Client: The target is a YlbF family regulator from a Eubacteriaceae bacterium: MYVYDKANELARAIKESKEYIAMQEAKEAVAAKSEYMDMVKEFMKAQINIQTMTMMGSEVDEGTKEGFNALYTSVMNVEACRKYIEAQNIFGRMIQDVYQIIGDAGDIMNEIFKDMMGEAN
The starting binder is a nanobody, numbered sequentially along the chain: QVQLVESGGGLVQPGGSLRLSCVDSRSLSGIFPLNWYRQAPGKERELVAALYFFDRTDYADSVKGRFTISRDNAKNTVYLQMRDLKPEDTAVYYCNLQRFLFAPYGPWGQGTQVTVSS

In silico complex, binder last:
Amino acid sequence: MYVYDKANELARAIKESKEYIAMQEAKEAVAAKSEYMDMVKEFMKAQINIQTMTMMGSEVDEGTKEGFNALYTSVMNVEACRKYIEAQNIFGRMIQDVYQIIGDAGDIMNEIFKDMMGEAN
Amino acid sequence: QVQLVESGGGLVQPGGSLRLSCVDSRSLSGIFPLNWYRQAPGKERELVAALYFFDRTDYADSVKGRFTISRDNAKNTVYLQMRDLKPEDTAVYYCNLQRFLFAPYGPWGQGTQVTVSS
């Protein structure tokens, strides 16, 4: 019960943060034109694809990197798209830092697993 | 798998300078933002500098004006130039790629020790 109250307070703080608000405002500017939203979606899809490849242990070939760089340039040249992606980055870092704090607190399960496997890793 | 290697740490006197390197063997630092963190003994890991898309940078208040993050794409390396070092900067320094959507950080490397003492 206490931990869930703190989790709800955290969720509220995230939604009230300047990072969240800035991201939502930048999204509205992009959403005003479907072409801009499509450019951002393609950029995000490329990021997700590359992230998935690396998590699966796959190499990211040069063609994939060149395709990403082309999308990068396209969104950089459109102010609304650039600002939305920048706001996503800043918000995303905040969220990853929150997850790191929570993950560090939950590390006991990883320690228990390591103990079950003995001295191996 | 860890693909980022931190180096360039060492022992330095107050007021000195060091340049840390983060070598990205998979050349992902141009595709994802890269952040420098530090952790001093008994303290939580904290953000030091972020290199976002479009060369946007951000710094912890404690290091603004003294530290500069930069990238050399030809060498797949992101640097942290540290100037006017203070004892409070003593920590292990880590780099990590910022992942998108609710993905956790990838594995942390061993980091590079920076010690600032007279």

Consultant: Everything here is computed, not measured: the structures are models, and each effect on binding is judged from how a structure prediction model rates the interface.

Client: Could Leu97Ser together with Leu101Gly boost the binder's avidity for the target?

Consultant: No, the pair is predicted to weaken binding, so the starting sequence remains the working design. Both positions are in CDR3. In the working design, Leu97 only grazes the target's Gln96, and Leu101 has no lasting contact with the target. With Ser97 and Gly101 the model no longer settles on a dependable placement. The contacts don't explain the drop, though glycine may leave the loop too flexible.

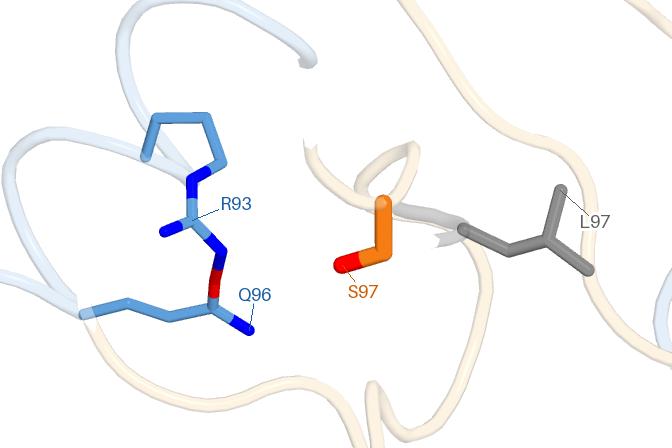
Close-up of Leu97Ser near the target's Arg93 and Gln96, with the old side chain in gray, the new one in orange and target residues in blue. The close-ups each come from a single predicted structure, whose polar contacts are dashed; only those that persist from model to model count as bonds in the text.

Client: Hey, Pro33Thr, Asn35Ser, Tyr52Gln and Asp55Tyr: good idea or bad idea for binding?

Consultant: Bad idea; predicted binding drops a long way, and the working design stays as it is. Pro33 and Asn35 are in CDR1, where Pro33 brushes the target's Asn89 and Asn35 packs against its Arg93. In CDR2, Tyr52 packs on Asn89, Ile90 and Arg93 and hydrogen-bonds to Arg93, while Asp55 just reaches Tyr72. The variant has no trustworthy pose, so none of these contacts can be counted on. With four replacements at once, the contacts can't say which one does the damage.

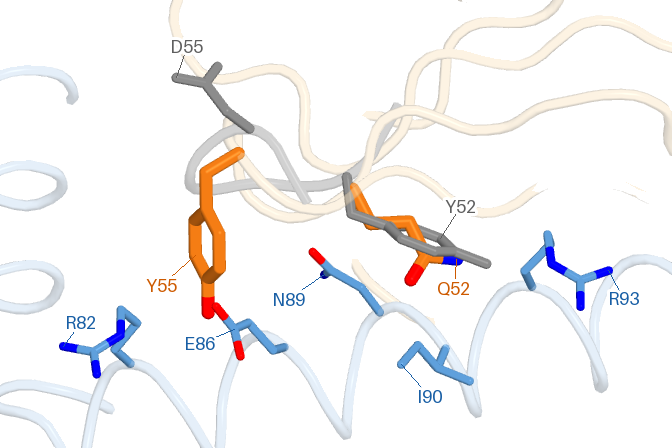
Close-up of Tyr52Gln and Asp55Tyr, with the variant laid onto the earlier design's pose, beside target residues Arg82, Glu86, Asn89, Ile90 and Arg93.

Client: Describe the change in predicted affinity resulting from Arg99Leu, Phe100Ile and Phe102Pro.

Consultant: Predicted affinity rises, and all three CDR3 replacements join the working design. Leu99 keeps Arg99's packing on the target's Gln51 but loses a backbone hydrogen bond to Gln96. Ile100 still packs on Met44 and Ile48, adds Gln47, and keeps its backbone hydrogen bond to Gln51. Pro102 holds on to Tyr99 but gives up the Ile95 contact that Phe102 had. Nearby, the binder's Ile31 gains a backbone hydrogen bond to Gln47, Phe32 packs on Gln47, and Leu101 gains a backbone hydrogen bond to Gln51. A plausible reason is that greasy, compact Ile100 suits Met44 and Ile48, but the three replacements aren't separated.

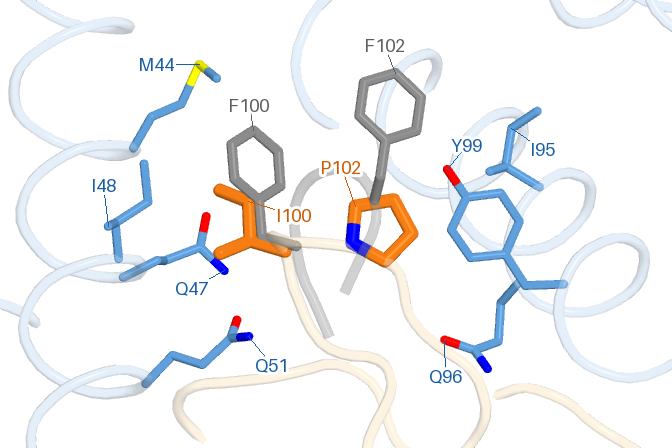
Close-up of Phe100Ile and Phe102Pro with target residues Met44, Gln47, Ile48, Gln51, Ile95, Gln96 and Tyr99.

Client: Would you be so kind as to tell me whether the Phe53Gly, Arg56Glu, Leu99His, Leu101Phe variant binds more tightly or more loosely than the working design?

Consultant: Far more loosely, by the prediction, so none of the four is kept. In CDR2, Phe53 packs on the target's Phe43, Gln47, Phe68, Tyr72, Ile85 and Asn89, and Arg56 forms a salt bridge with Glu86. In CDR3, Leu99 packs on Gln51, while Leu101 packs on Ile48 and Gln51 and makes its backbone hydrogen bond. The model can't place the variant reliably. Gly53 has no side chain to fill Phe53's place, which probably contributes.

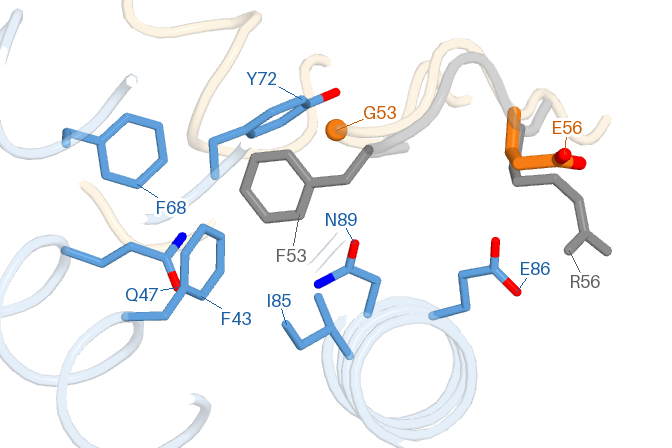
Close-up of Phe53Gly and Arg56Glu, with the variant laid onto the earlier design's pose, near target residues Phe43, Gln47, Phe68, Tyr72, Ile85, Glu86 and Asn89.

Client: How would you describe the impact of Phe32Tyr, Gln98Leu and Ala103Ser on binding?

Consultant: Strongly negative, most likely, and the working design doesn't change. Phe32, in CDR1, packs on the target's Gln47, Ile50 and Gln51. In CDR3, the Gln98 side chain hydrogen-bonds to the backbone of Asn89 and packs on Arg93, while Ala103 makes a backbone hydrogen bond to Gln96. The variant yields no pose worth trusting. One likely factor is that leucine can't replace glutamine's side-chain hydrogen bond, though the replacements come as a set.

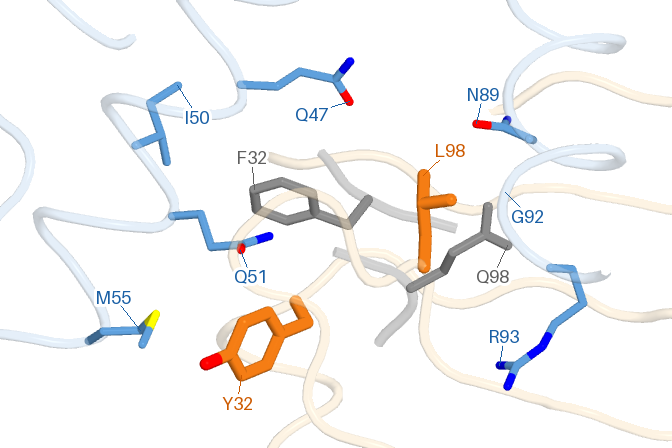
Close-up of Gln98Leu and Phe32Tyr with target residues Gln47, Ile50, Gln51, Met55, Asn89, Gly92 and Arg93.

Client: Would Phe32Trp, Leu99Phe and Ile100Glu tighten or loosen the grip on the target?

Consultant: Loosen it, and by a wide margin in the prediction; the working design stands. Phe32 packs on the target's Gln47, Ile50 and Gln51, and Leu99 on Gln51. Ile100 packs on Met44, Gln47 and Ile48, with a backbone hydrogen bond to Gln51. No reliable arrangement emerges for Trp32, Phe99 and Glu100. A charged glutamate is probably a poor match for Met44 and Ile48, but its share of the loss can't be isolated.

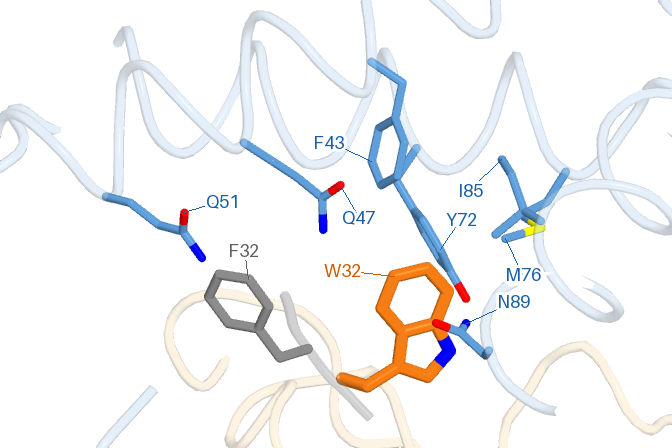
Close-up of Phe32Trp with target residues Phe43, Gln47, Gln51, Tyr72, Met76, Ile85 and Asn89.

Client: Could the combination Phe54Asp, Leu99Glu and Ile100His make the binder hold the target more firmly?

Consultant: No, predicted binding falls sharply, and nothing is carried forward. Phe54, in CDR2, packs on the target's Tyr72, Val75, Met76, Arg82, Ile85 and Glu86, and its backbone hydrogen-bonds to Tyr72. Leu99 and Ile100 in CDR3 supply the packing on Gln51 and on Met44, Gln47 and Ile48. The interface can't be modelled with confidence once all three change. Asp54 is small and charged, so it probably can't stand in for Phe54's broad greasy contact.

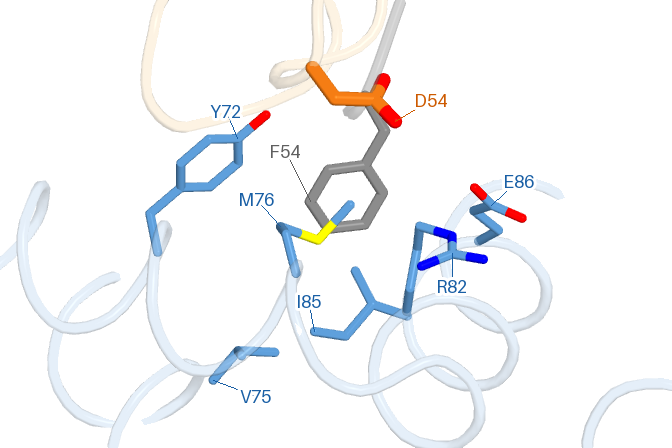
Close-up of Phe54Asp with target residues Tyr72, Val75, Met76, Arg82, Ile85 and Glu86.

Client: And Phe53Pro, Phe54Glu and Pro104Leu: good idea or bad idea?

Consultant: Bad idea; predicted binding drops, so the working design is unchanged. This time the model does give contacts to compare. Pro53 keeps only Tyr72 out of Phe53's six packing partners and loses the backbone hydrogen bond to Asn89. Glu54 packs on Tyr72 and hydrogen-bonds to it, but misses the rest of Phe54's surface. Tyr52 also loses its packing on Ile90 and Arg93. In CDR3, Pro104 only skims the target, and Leu104 finds no lasting partner. Glu54 lies close to the target's Glu86, and that like charge probably hurts.

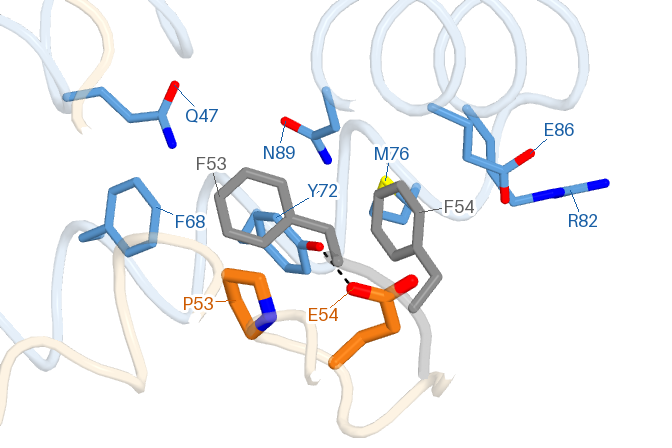
Close-up of Phe54Glu and Phe53Pro with target residues Gln47, Phe68, Tyr72, Met76, Arg82, Glu86 and Asn89.

Client: What change in predicted affinity follows from Phe32Leu, Tyr52Arg and Phe54Val?

Consultant: Predicted affinity falls steeply, and the working design keeps all three original residues. Phe32 packs on the target's Gln47, Ile50 and Gln51. Tyr52 packs on Asn89, Ile90 and Arg93 and hydrogen-bonds to Arg93. Phe54 covers the patch from Tyr72 to Glu86. The variant has no dependable pose to set against these contacts. Arg52 would bring a second positive charge towards the target's Arg93, which may be part of the problem.

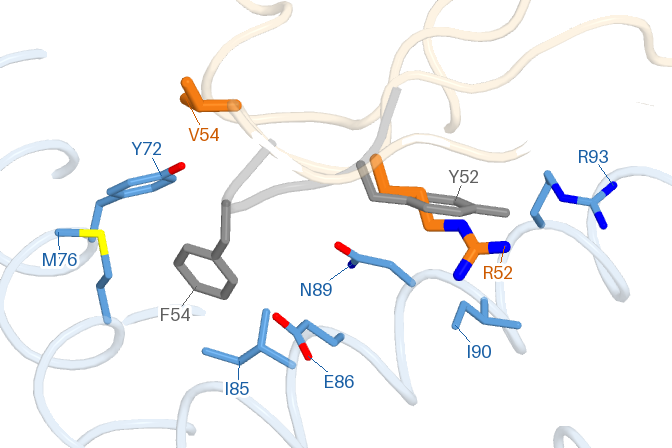
Close-up of Phe54Val and Tyr52Arg, with the variant laid onto the earlier design's pose, near target residues Tyr72, Met76, Ile85, Glu86, Asn89, Ile90 and Arg93.

Client: Does the Phe32His, Phe54Tyr, Ile100Phe, Pro104Asn variant bind more tightly or more loosely than the working design?

Consultant: Neither; it is predicted to bind about as well, so the working design is retained without these replacements. His32 swaps Phe32's packing for a hydrogen bond to the target's Gln51. Tyr54 still packs on Met76, Ile85 and Glu86, but loses Tyr72, Val75 and Arg82. Phe100 keeps Ile48 and the backbone hydrogen bond to Gln51, while Asn104 has no steady contact. The binder's Asn96 gains a hydrogen bond to the target's Gln96; Tyr52 loses its packing on Ile90 and Arg93, and Phe53 its contact with Gln47. Tyr54 and Phe100 are still large and aromatic, which may help limit the cost.

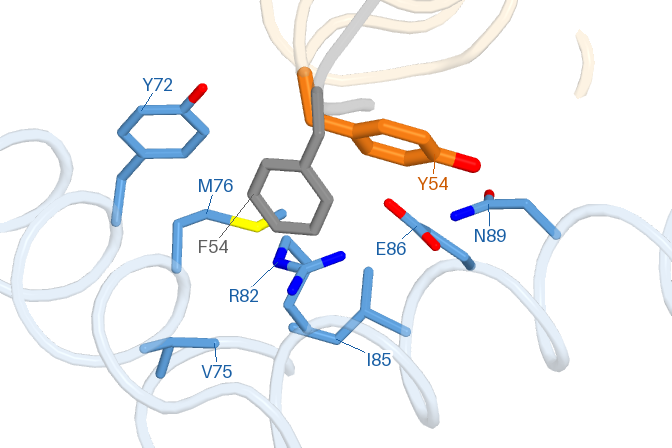
Close-up of Phe54Tyr with target residues Tyr72, Val75, Met76, Arg82, Ile85, Glu86 and Asn89.

Client: How would Ser27Arg, Ile31Arg and Ile100Ala affect binding?

Consultant: Very negatively, most likely, and the working design is left alone. In CDR1, Ser27 lightly touches the target's Lys65, while Ile31 packs on Ile50 and Phe68 and makes a backbone hydrogen bond to Gln47. In CDR3, Ile100 packs on Met44, Gln47 and Ile48. The model finds no convincing pose for the variant. Arg31 would put a charge where isoleucine meets greasy Ile50 and Phe68, a likely but unproven contributor.

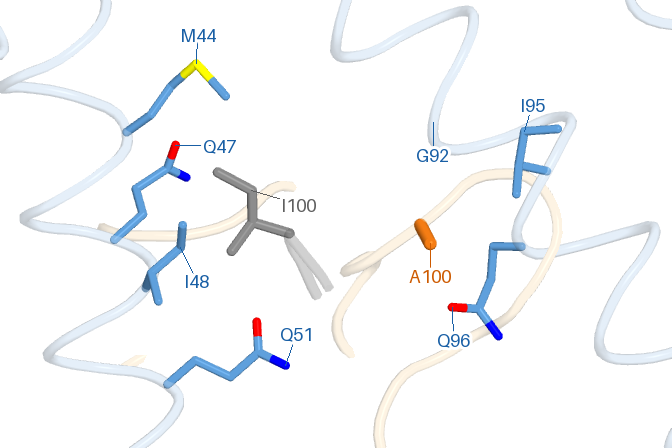
Close-up of Ile100Ala, with the variant laid onto the earlier design's pose, near target residues Met44, Gln47, Ile48, Gln51, Gly92, Ile95 and Gln96.

Client: Would Ser27Asp, Phe32Val and Gln98Ala tighten or loosen the grip?

Consultant: Loosen it, according to the prediction, so the working design carries on unchanged. Asp27 does gain a salt bridge with the target's Lys65. Against that, Val32 keeps no steady contact in place of Phe32's packing, and Ala98 only brushes Gln96, where Gln98 had hydrogen-bonded to the backbone of Asn89 and packed on Arg93. Around them, Val2 now packs on Thr54 and Ile31 on Lys65, while Arg26 loses Thr54 and Ile31 its backbone hydrogen bond to Gln47. The new salt bridge probably can't make up for the contacts lost at 32 and 98.

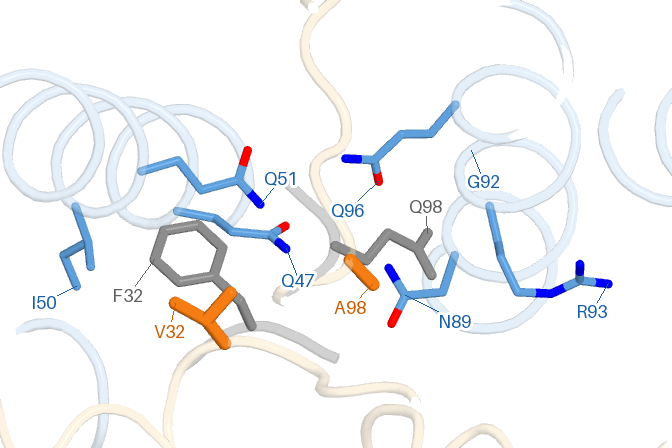
Close-up of Gln98Ala and Phe32Val with target residues Gln47, Ile50, Gln51, Asn89, Gly92, Arg93 and Gln96.

Client: Could Gly30Ser, Tyr52Phe, Phe54Lys and Leu99Ile strengthen the binder's hold?

Consultant: No, together they are predicted to weaken it, and none is adopted. Ser30, in CDR1, grazes the target's Phe68 just as Gly30 did. Phe52 packs only on Asn89, losing Tyr52's contacts with Ile90 and Arg93. Lys54 finds no stable partner. Ile99 keeps the packing on Gln51 and adds a backbone hydrogen bond to Gln96. The binder's Tyr105 gains packing on Gln100 and Gly103, but Phe53 loses Gln47 and Ile100 loses Met44. Charged Lys54 is probably a poor substitute on the greasy patch that Phe54 covers.

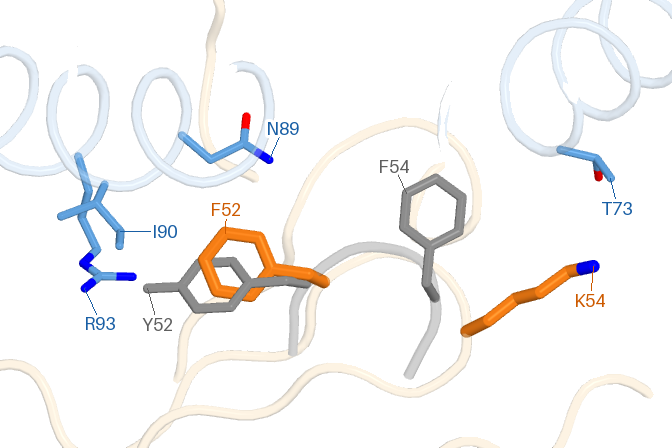
Close-up of Phe54Lys and Tyr52Phe, with the old binder laid onto the new pose, near target residues Thr73, Asn89, Ile90 and Arg93.

Client: Hey, Leu101Thr, Pro104His and Tyr105Leu: good or bad for binding?

Consultant: Neither, really. Predicted binding holds steady, and the working design keeps its own residues at these CDR3 positions. Thr101 hydrogen-bonds to the target's Gln51 but gives up Leu101's packing on Ile48 and Gln51 and its backbone hydrogen bond. His104 has no lasting contact. Leu105 packs on Gln96, as Tyr105 did, and also on Gln100. Elsewhere, Arg26 loses its packing on Thr54. The extra contact from Leu105 may offset what is lost at 101.

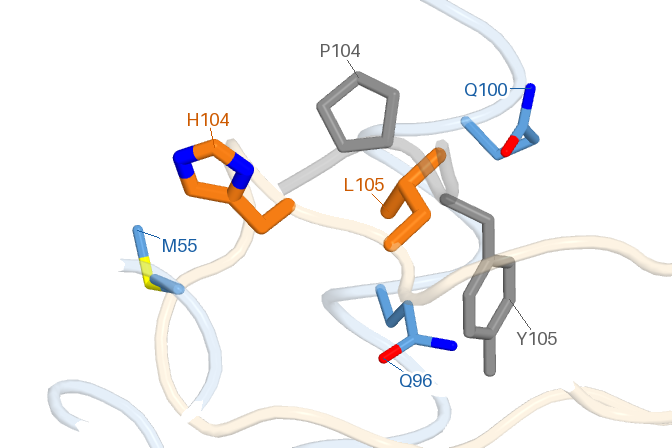
Close-up of Pro104His and Tyr105Leu, with the old binder laid onto the new pose, near target residues Met55, Gln96 and Gln100.

Client: Describe the change in predicted affinity from Gly30Arg, Leu99Gly, Pro104Leu and Tyr105Arg.

Consultant: Predicted affinity rises, and all four replacements enter the working design. Arg105 packs on the target's Gln96 as Tyr105 did, and adds a side-chain hydrogen bond to that residue's backbone, a salt bridge with Asp97 and a hydrogen bond to Gln100. Leu104 now packs on Met55 and makes a backbone hydrogen bond to Gln51. Arg30 merely skims Phe68 and Asn69, and Gly99 gives up Leu99's packing on Gln51. Ala103 gains packing on Tyr99. The pairing of opposite charges between Arg105 and Asp97 is a likely contributor, though the four aren't tested apart.

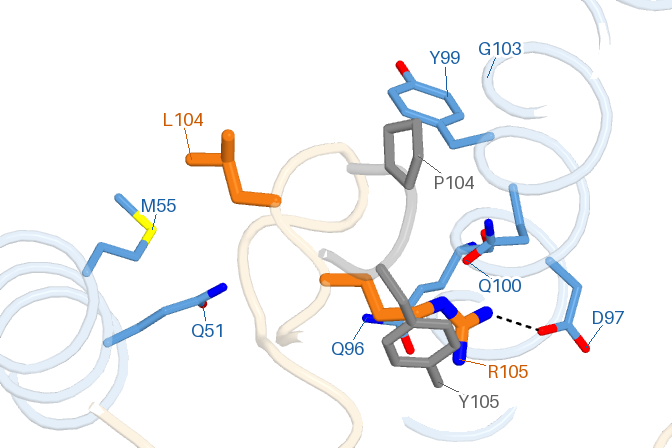
Close-up of Tyr105Arg and Pro104Leu with target residues Gln51, Met55, Gln96, Asp97, Tyr99, Gln100 and Gly103.

Client: Is the Tyr52Glu, Gly106Ser variant a tighter or a looser binder than the working design?

Consultant: Tighter, by the prediction, and both replacements are carried forward. Glu52 trades Tyr52's packing on the target's Asn89, Ile90 and Arg93 for a salt bridge with Arg93. Position 106, in CDR3, has no steady target contact either before or after. Gln98 gains a hydrogen bond to Asn89, while Asn35 loses its packing on Arg93 and Phe53 loses Phe68 and Tyr72. Glutamate's negative charge suits the positive Arg93, which probably outweighs the lost packing.

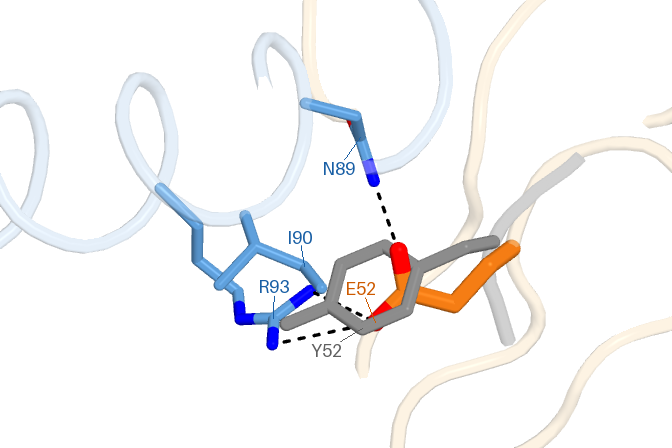
Close-up of Tyr52Glu with target residues Asn89, Ile90 and Arg93.

Client: How would you describe the impact of Leu101His and Arg105Val?

Consultant: Heavily negative, most likely, so the working design keeps Leu101 and Arg105. His101 only brushes the target's Gln51, where Leu101 packs on Ile48 and Gln51 and adds a backbone hydrogen bond. Val105 still packs on Gln96 but loses the salt bridge with Asp97 and the hydrogen bond to Gln100. Uncharged valine can't form that salt bridge, which probably accounts for part of the fall.

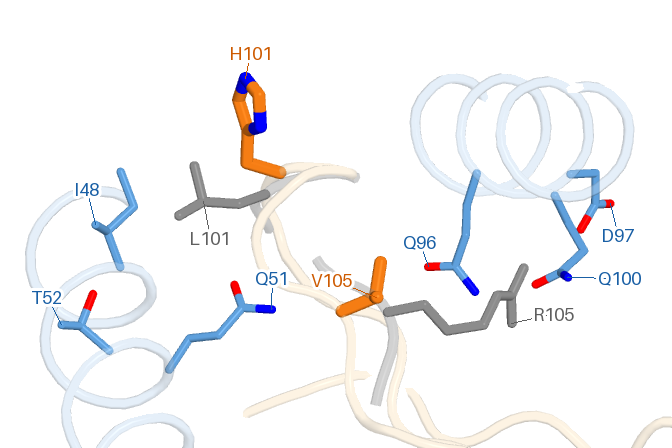
Close-up of Arg105Val and Leu101His with target residues Ile48, Gln51, Thr52, Gln96, Asp97 and Gln100.

Client: Would Ala50Val and Arg56Glu tighten or loosen the grip on the target?

Consultant: Loosen it greatly, the prediction says, and neither CDR2 replacement is kept. Val50 packs on the target's Arg93, which Ala50 barely reached. Arg56 packs on Glu86 and forms a salt bridge with it; Glu56 puts a negative charge near that same residue. Phe53 also loses Gln47, and Phe54 loses Val75 and its backbone hydrogen bond to Tyr72. Replacing attraction with repulsion at Glu86 is the likeliest reason.

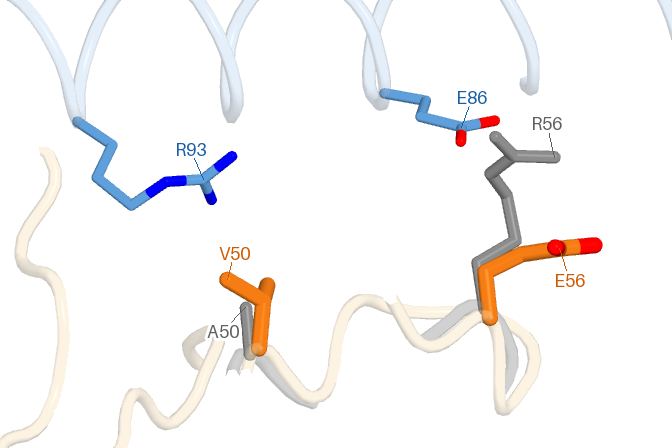
Close-up of Arg56Glu and Ala50Val with target residues Glu86 and Arg93.

Client: Which design comes out best overall?

Consultant: The working design that includes Tyr52Glu and Gly106Ser. It is predicted to bind far better than the starting nanobody, and it differs from it by Gly30Arg, Tyr52Glu, Arg99Gly, Phe100Ile, Phe102Pro, Pro104Leu, Tyr105Arg and Gly106Ser.
Its sequence is: QVQLVESGGGLVQPGGSLRLSCVDSRSLSRIFPLNWYRQAPGKERELVAALEFFDRTDYADSVKGRFTISRDNAKNTVYLQMRDLKPEDTAVYYCNLQGILPALRSPWGQGTQVTVSS

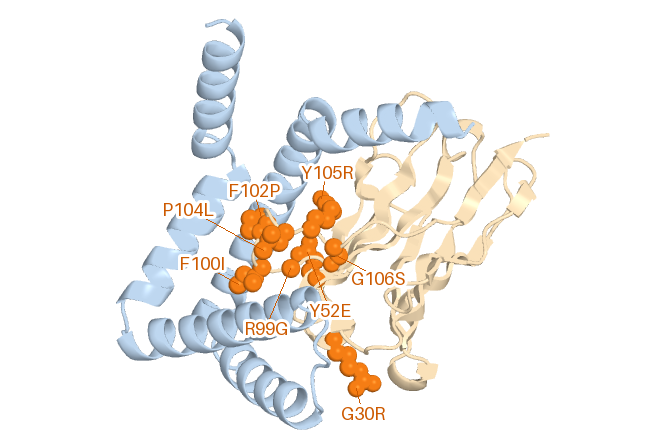
The whole final complex, with the target in pale blue, the binder in pale orange and the side chains that differ from the start as orange spheres.

Client: So what does this target want from a binder?

Consultant: The predictions favor a greasy core ringed by well-matched charges. In CDR2, they favor Phe53 and a large aromatic at 54, against the target's Phe43, Tyr72, Met76 and Ile85. Variants with glycine or proline at 53, or with aspartate, glutamate, lysine or valine at 54, all fare worse, while one with tyrosine at 54 holds level. In CDR3, Ile100 suits Met44 and Ile48; phenylalanine appears in a level variant, but alanine, histidine and glutamate only in much weaker ones. Leu101 is best kept, though threonine sits in a level variant.

Charge needs matching residue by residue. Glutamate at 52 suits Arg93, whereas glutamine, arginine and phenylalanine there all appear in weaker variants. Arginine at 56 suits Glu86, and arginine at 105 suits Asp97. Avoid glutamate at 56, which is in both variants that lose Arg56 and fall far behind. Gln98 is worth keeping for its hydrogen bonds to Asn89, since variants with leucine or alanine there are weaker.

Other positions are less certain. Phe32 looks valuable, yet histidine is tolerated in one level variant. Leu104 appears in both a weaker and a stronger variant, so its worth seems to depend on its surroundings. Most replacements were tried in groups, so these are leanings rather than proofs, and whether any of these designs really binds is unknown.